# Redesigning a minibinder for 5-hydroxyisourate hydrolase

The target is 5-hydroxyisourate hydrolase, an enzyme of uric acid breakdown.

Target sequence: MTSRITTHVLDTSTGRPAPGIPVSLQIRGDLDWEELGTGTTDADGRIPDLGPQDLPSGSYRLEFATETYFAAAGTPSFFPSVTVTFTVAEQEHYHVPLLISPFAYSTYRGS

The site centres on the target's C-terminal strands, roughly H95 to S111, with flanking surface from target residues H8 to P17, R46 and the T75 to F79 loop.

The starting binder has 94 residues: GIYFQVVGPFNLDEGGIEYIEIEVDAKNIEKLEKAYDEFKEKADKDDKGEEYEYLLQFLQMVIKLLKAMLEFGYFDDDFLDFLLDFFKDFFDDR

This is the structural model for those sequences.
């Protein structure tokens, strides 16, 4: 029903959600990262359907194509992309918030 | 506790990318406010333009977010929606 991995992106330079960011969900394989799904942030800065619901335990990452987003607005940016890596254990929901700016980014987690 | 990661080129004297982790509490928020004031003073003096403006704007938003997290304790995926309403005055001047 709801994706096991969710994200929400806010553009701090506009104070609004960041629509239109291509995002890749990847899992760490033996030799390299393997793509499990892709999506593009919607008007609310979210991706309603990102990746399969059955996710094995392991190391995952979200790669946000932030340079593409800023370039579409004609805005210079520092990072080609932003990658957030996290560990998935069985049966948990994982929310990955991202705050972006042309020259900085932030995420947060609980202890 | 809540940990906030901030990544960007904040070391203007030496260059390079800073990876900063901030535990959300009143003391660390005060430290970040002081750092904001120092960056603003440098930006006004150096006239470095757009990069400094984006960094200062970002820090200002982070400070407001950290204060909201300390006061309200929201950590779920609805928290950014709450913050957008909370920061409405900041963006109404557009």

Its first strand pairs with the target's last, while helix 2, helix 3 and several loops cover the surrounding surface. Every structure and every shift in binding described here comes from computation, with no measurement to confirm it. All replacements are in the binder, and each variant is built on and compared with the baseline, the best design up to that point.

## 1. What does F58H do in helix 2?

Result: F58H outperforms the starting design in silico and becomes the baseline. The phenylalanine sits among target T12, L99, S101, A104, Y105 and S106. Histidine keeps nearly all of that packing and hydrogen bonds to target T12 and S106. A polar ring probably suits a pocket that mixes greasy surface with hydroxyl groups.

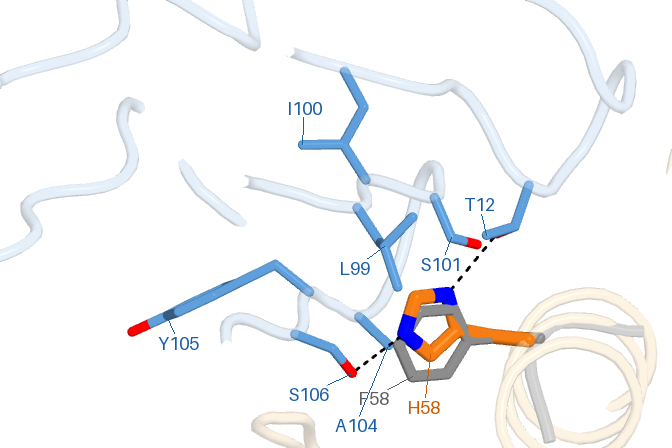
F58H among target T12, L99, I100, S101, A104, Y105 and S106, with the old side chain gray, the new one orange and target residues blue. Only one of the repeated predictions is pictured each time, with dashes for its possible hydrogen bonds; the description keeps to bonds found in a majority of the models.

## 2. How does I17G fare in a loop?

Result: I17G is expected to be a weaker binder. Isoleucine rests against target F78, which glycine only grazes, and binder L55 loses its contact with target F103. Removing the side chain likely uncovers an aromatic patch and loosens the loop.

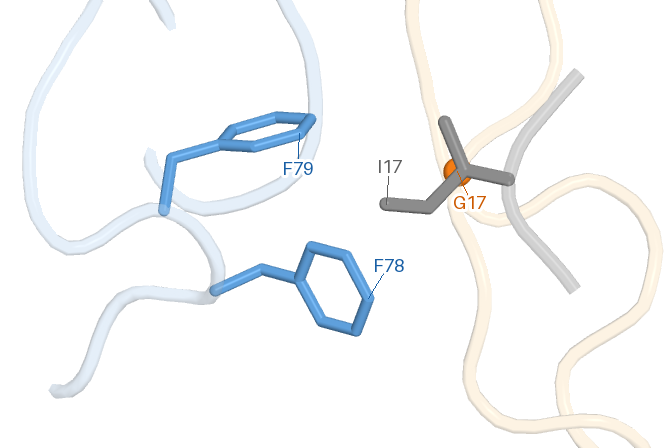
I17G beside target F78 and F79.

## 3. What happens with G1Y at the N-terminus?

Result: By the model, G1Y is less likely to bind. Tyrosine keeps the backbone pairing with target S111 but loses a further hydrogen bond that the glycine backbone makes to that residue. The ring finds no contact in return, and its bulk may constrain the chain's end.

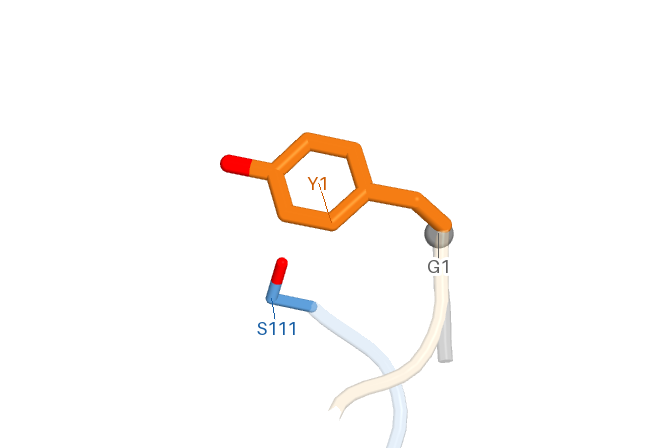
G1Y next to target S111.

## 4. What does F91K change near the C-terminus?

Result: Predicted binding is about the same with F91K, so the baseline stays. Phenylalanine lies against target G15, whereas lysine just brushes target T14. This loop contact seems to contribute little.

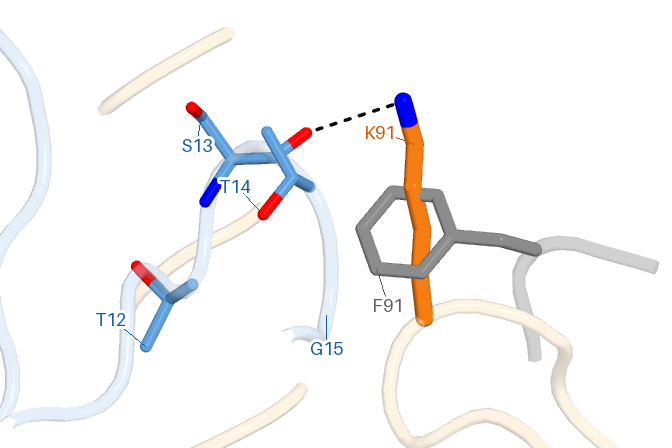
F91K near target T12, S13, T14 and G15.

## 5. How do G15L/L84F/F87M work together?

Result: The variant underperforms in silico. In helix 3, position 84 gives up target L10, keeps target P17 and reaches target G15 and R16. Binder loop positions 15 and 87 make no lasting target contact before or after. Helix 2 also loses contacts with target F103 and S13, which may matter, but no single replacement can be blamed.

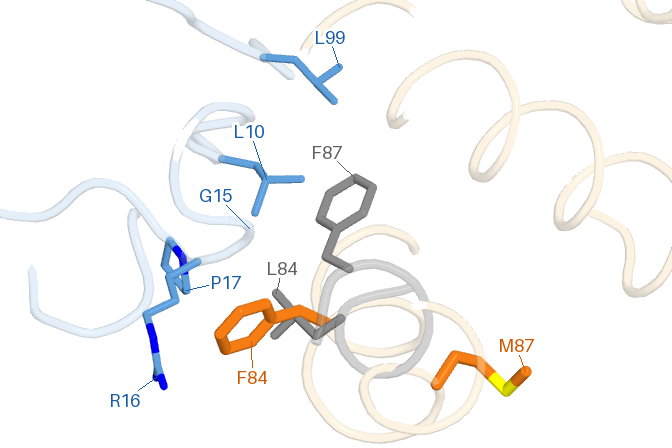
L84F and F87M with target L10, G15, R16, P17 and L99.

## 6. What about D44K in helix 1?

Result: D44K leaves expected binding essentially unchanged and is not kept. Neither side chain engages the target, so the charge reversal presumably happens too far away to matter.

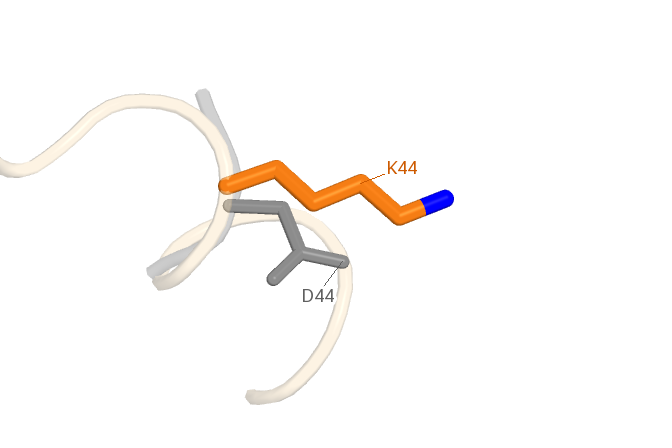
D44K, with no target residue near enough to draw.

## 7. Where does I22F in strand 2 lead?

Result: I22F is expected to be a stronger binder and joins F58H in the baseline. Neither residue holds a contact with the target, and binder Q5 actually stops resting against target T107. The larger ring might settle the binder's own fold, but the contacts do not explain the gain.

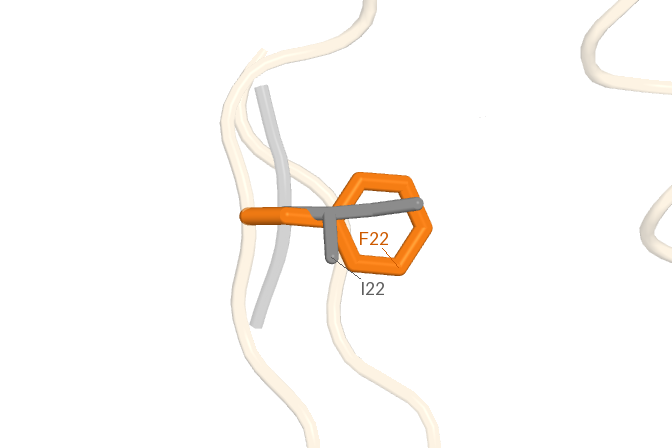
I22F, with no target residue within drawing range.

## 8. How does M61I play out in helix 2?

Result: M61I performs on a par with the baseline in silico and is set aside. Flexible methionine and branched isoleucine both lean on target T12, suggesting that this contact is not fussy about shape.

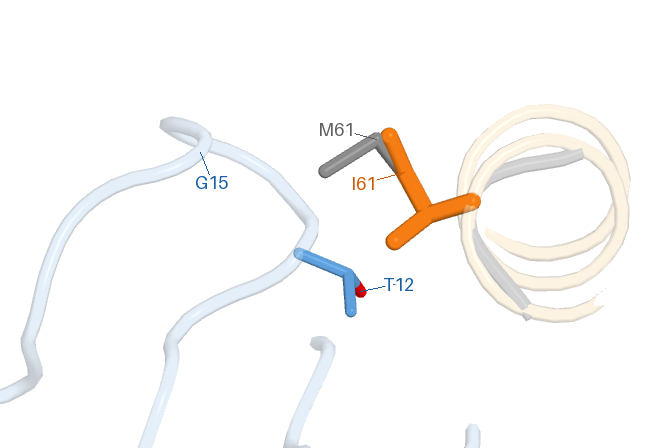
M61I beside target T12 and G15.

## 9. What is the effect of F91G?

Result: By the model, F91G is about as likely to bind as the baseline, which stays. Glycine gives up the contact with target G15 altogether. Taken with F91K, this suggests the ring is dispensable.

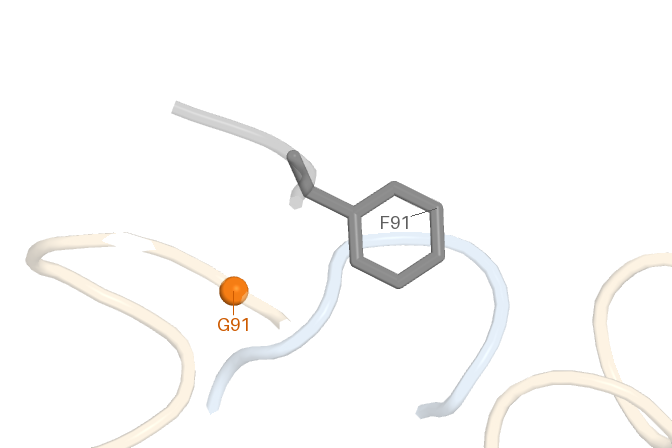
F91G, with the old binder laid onto the new pose and no target residue near enough to draw.

## 10. What does E50R do in helix 2?

Result: Expected binding holds level with E50R, and the glutamate stays. It only skims target P76, and arginine finds no lasting partner. Neither charge appears useful at this edge of the site.

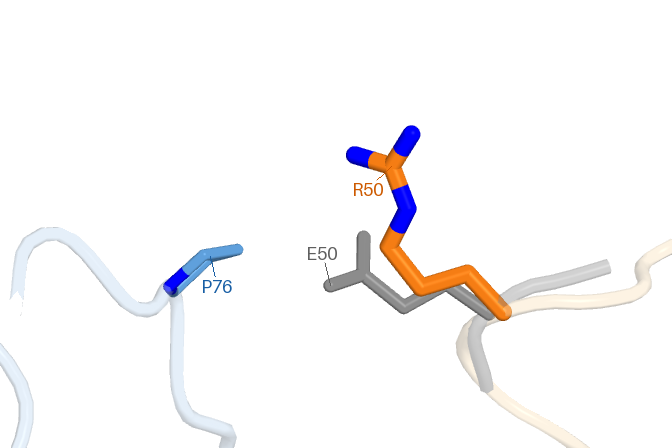
E50R near target P76.

## 11. How does F87Y fare in the loop after helix 3?

Result: F87Y matches the baseline in silico and is not adopted. Neither ring settles against the target, so the added hydroxyl seems to have little to do. Elsewhere, binder D77 gains a hydrogen bond to target H95 without evident benefit.

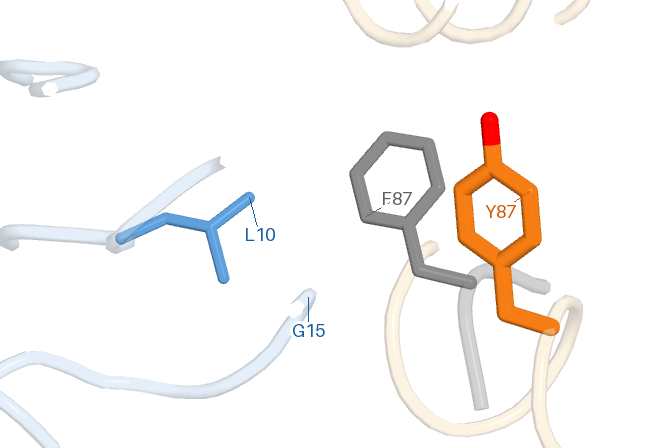
F87Y near target L10 and G15.

## 12. What happens with H58N?

Result: H58N is expected to be a far weaker binder. Asparagine keeps the hydrogen bond to target T12 and the contact with target A104, but loses the bond to target S106 and the rest of the packing. Binder Q5 also loses its bond to target S106, and helix 2 loses contacts with target F103 and S13. Comparing phenylalanine, histidine and asparagine suggests that polarity helps here when a ring also fills the pocket.

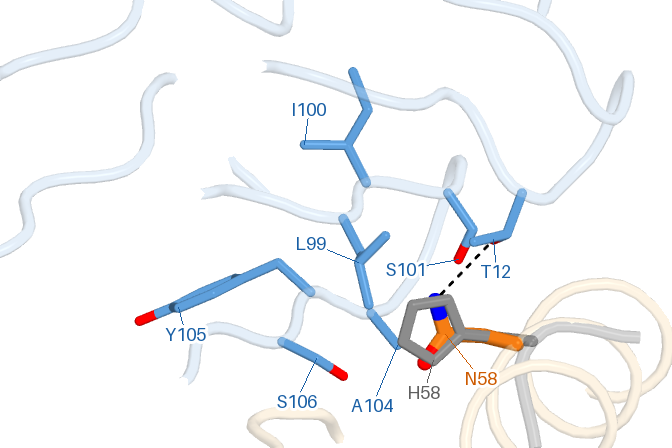
H58N among target T12, L99, I100, S101, A104, Y105 and S106.

## 13. What comes of V7T/I17G/A26E?

Result: This combination is less likely to bind, by the model. In strand 1, threonine is close to valine in shape and keeps both the packing against target F79 and Y105 and the backbone pairing with the latter. Position 26 in helix 1 stays clear of the target. Glycine 17 again nearly lets go of target F78, and binder L55 again loses target F103. I17G underperformed in silico alone, making it a plausible cause, though the other replacements are not tested separately.

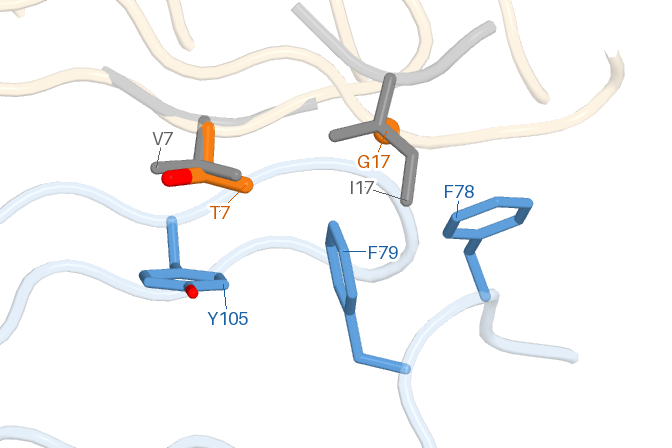
V7T and I17G with target F78, F79 and Y105.

## 14. What does D78E change in the loop before helix 3?

Result: D78E makes no clear difference to predicted binding, so the aspartate remains. It forms a salt bridge with target R46, which the longer glutamate scarcely contacts. That bridge apparently adds little, as is common for ion pairs exposed to water.

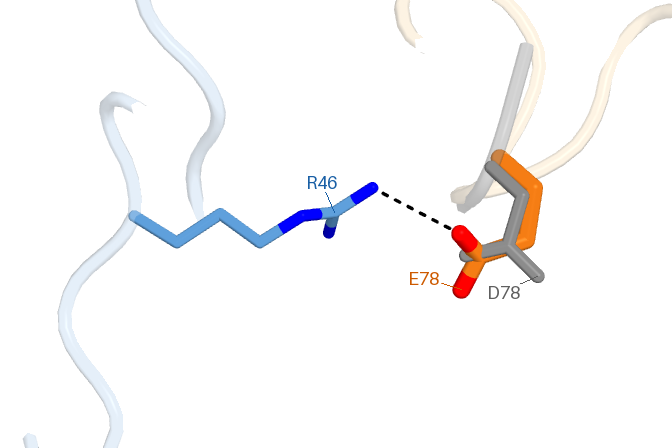
D78E near target R46.

## 15. What about M61A?

Result: M61A is expected to bind about as well as the baseline and is not carried forward. Even alanine reaches target T12. With methionine, isoleucine and alanine all comparable, side-chain size seems unimportant here.

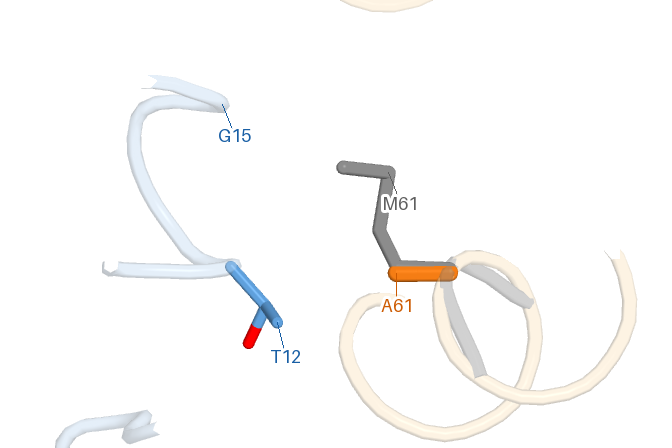
M61A beside target T12 and G15.

## 16. How does L84Y play out in helix 3?

Result: L84Y draws level in silico, leaving the baseline as it is. Tyrosine keeps leucine's contact with target P17 and trades target L10 for target R16. The exchange looks even, so a ring at this position is not necessarily a liability.

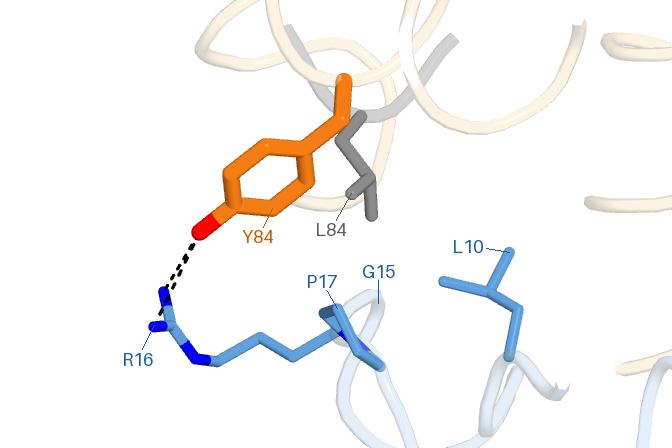
L84Y with target L10, G15, R16 and P17.

## 17. What do I2M/L65F/D81G do together?

Result: The variant outperforms the baseline in silico, and all three replacements are kept. In strand 1, methionine lies along target Y108, R109 and G110, which isoleucine only grazes. In helix 2, position 65 switches from target L99 to target Y108. In helix 3, glycine gives up aspartate's packing against target H8 and its salt bridge with target R46.

The nearby loop changes partners too. Binder D77 swaps hydrogen bonds with target T6, R46 and H93 for bonds with target Y108 and G110, while binder D78 gains one to target H95. A closer fit around target Y108 may explain the gain, but the credit cannot be divided among the replacements.

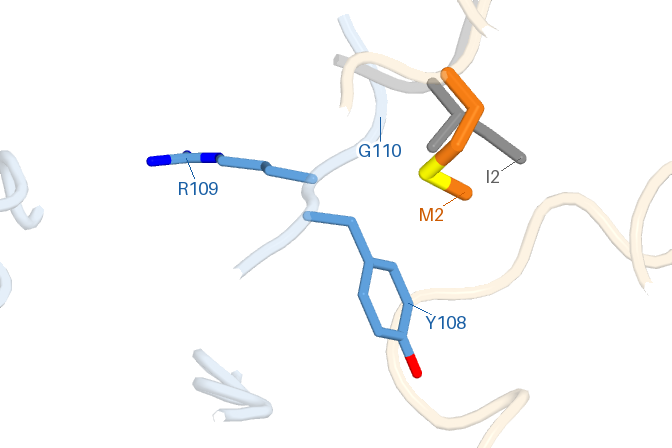
I2M along target Y108, R109 and G110.

## 18. What is the effect of V6T in strand 1?

Result: By the model, V6T is less likely to bind. Valine makes only glancing contact with target Y105 and S106, while threonine hydrogen bonds to the backbone of the first and to the second. However, binder Q5 loses its backbone bond to target S106, and binder D92 loses a salt bridge with target R16. The new hydroxyl may compete with an existing bond, adding too little to repay the cost of leaving water.

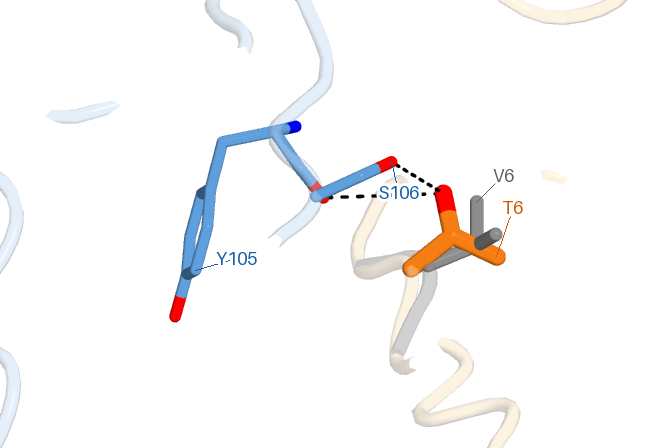
V6T beside target Y105 and S106.

## 19. How does V7L fare in strand 1?

Result: V7L underperforms by a wide margin in silico. Leucine keeps the backbone pairing and packing with target Y105 but loses target F79. Farther away, binder M2 loses target Y108, and binder D77 loses its bonds to target Y108 and G110. Valine and threonine both branch next to the backbone and both contact target F79, so leucine's longer shape probably fits poorly and shifts the interface.

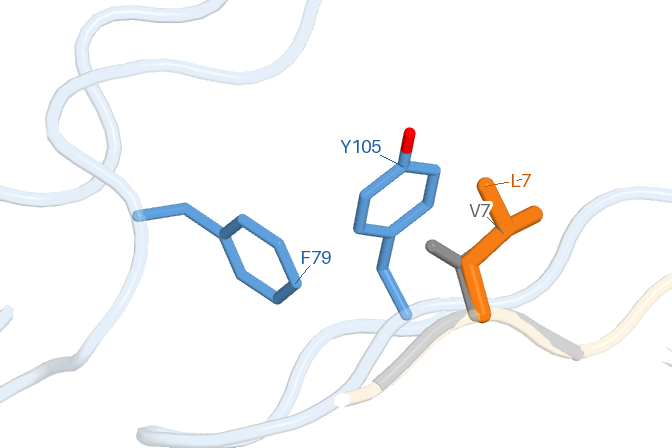
V7L with target F79 and Y105.

## The best design and what this target wants

The best design carries I2M/I22F/F58H/L65F/D81G. It is expected to be a far stronger binder than the starting design, and its interface is predicted with confidence.

Final sequence: GMYFQVVGPFNLDEGGIEYIEFEVDAKNIEKLEKAYDEFKEKADKDDKGEEYEYLLQHLQMVIKFLKAMLEFGYFDDDFLGFLLDFFKDFFDDR

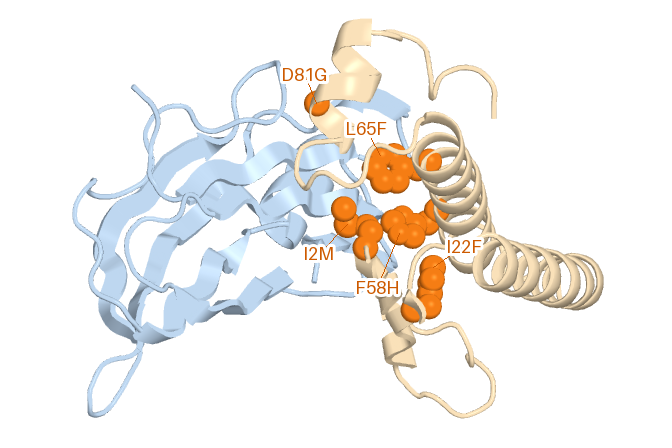
The final complex, with the target pale blue, the binder pale orange and side chains that differ from the start as orange spheres.

The predictions favor a binder whose first strand pairs with target Y105 to S111, with glycine at binder position 1 and valines at 6 and 7. Binder position 58 does best with histidine, a ring that both fills its pocket and hydrogen bonds to target T12 and S106. Binder position 17 appears to need a hydrophobic side chain against target F78. The predictions also favor M2, F65 and G81 as a set, the first two flanking target Y108, and phenylalanine at 22 for reasons the contacts do not reveal.

Binder positions 44, 50, 61, 78, 84, 87 and 91 tolerate the single replacements tried, with no clear predicted gain. The model argues most strongly against shrinking binder H58 to asparagine or lengthening V7 to leucine. It also disfavors stripping the side chain from binder position 17, placing a bulky ring at 1, and adding a hydroxyl at 6, where new hydrogen bonds come at the expense of an existing one.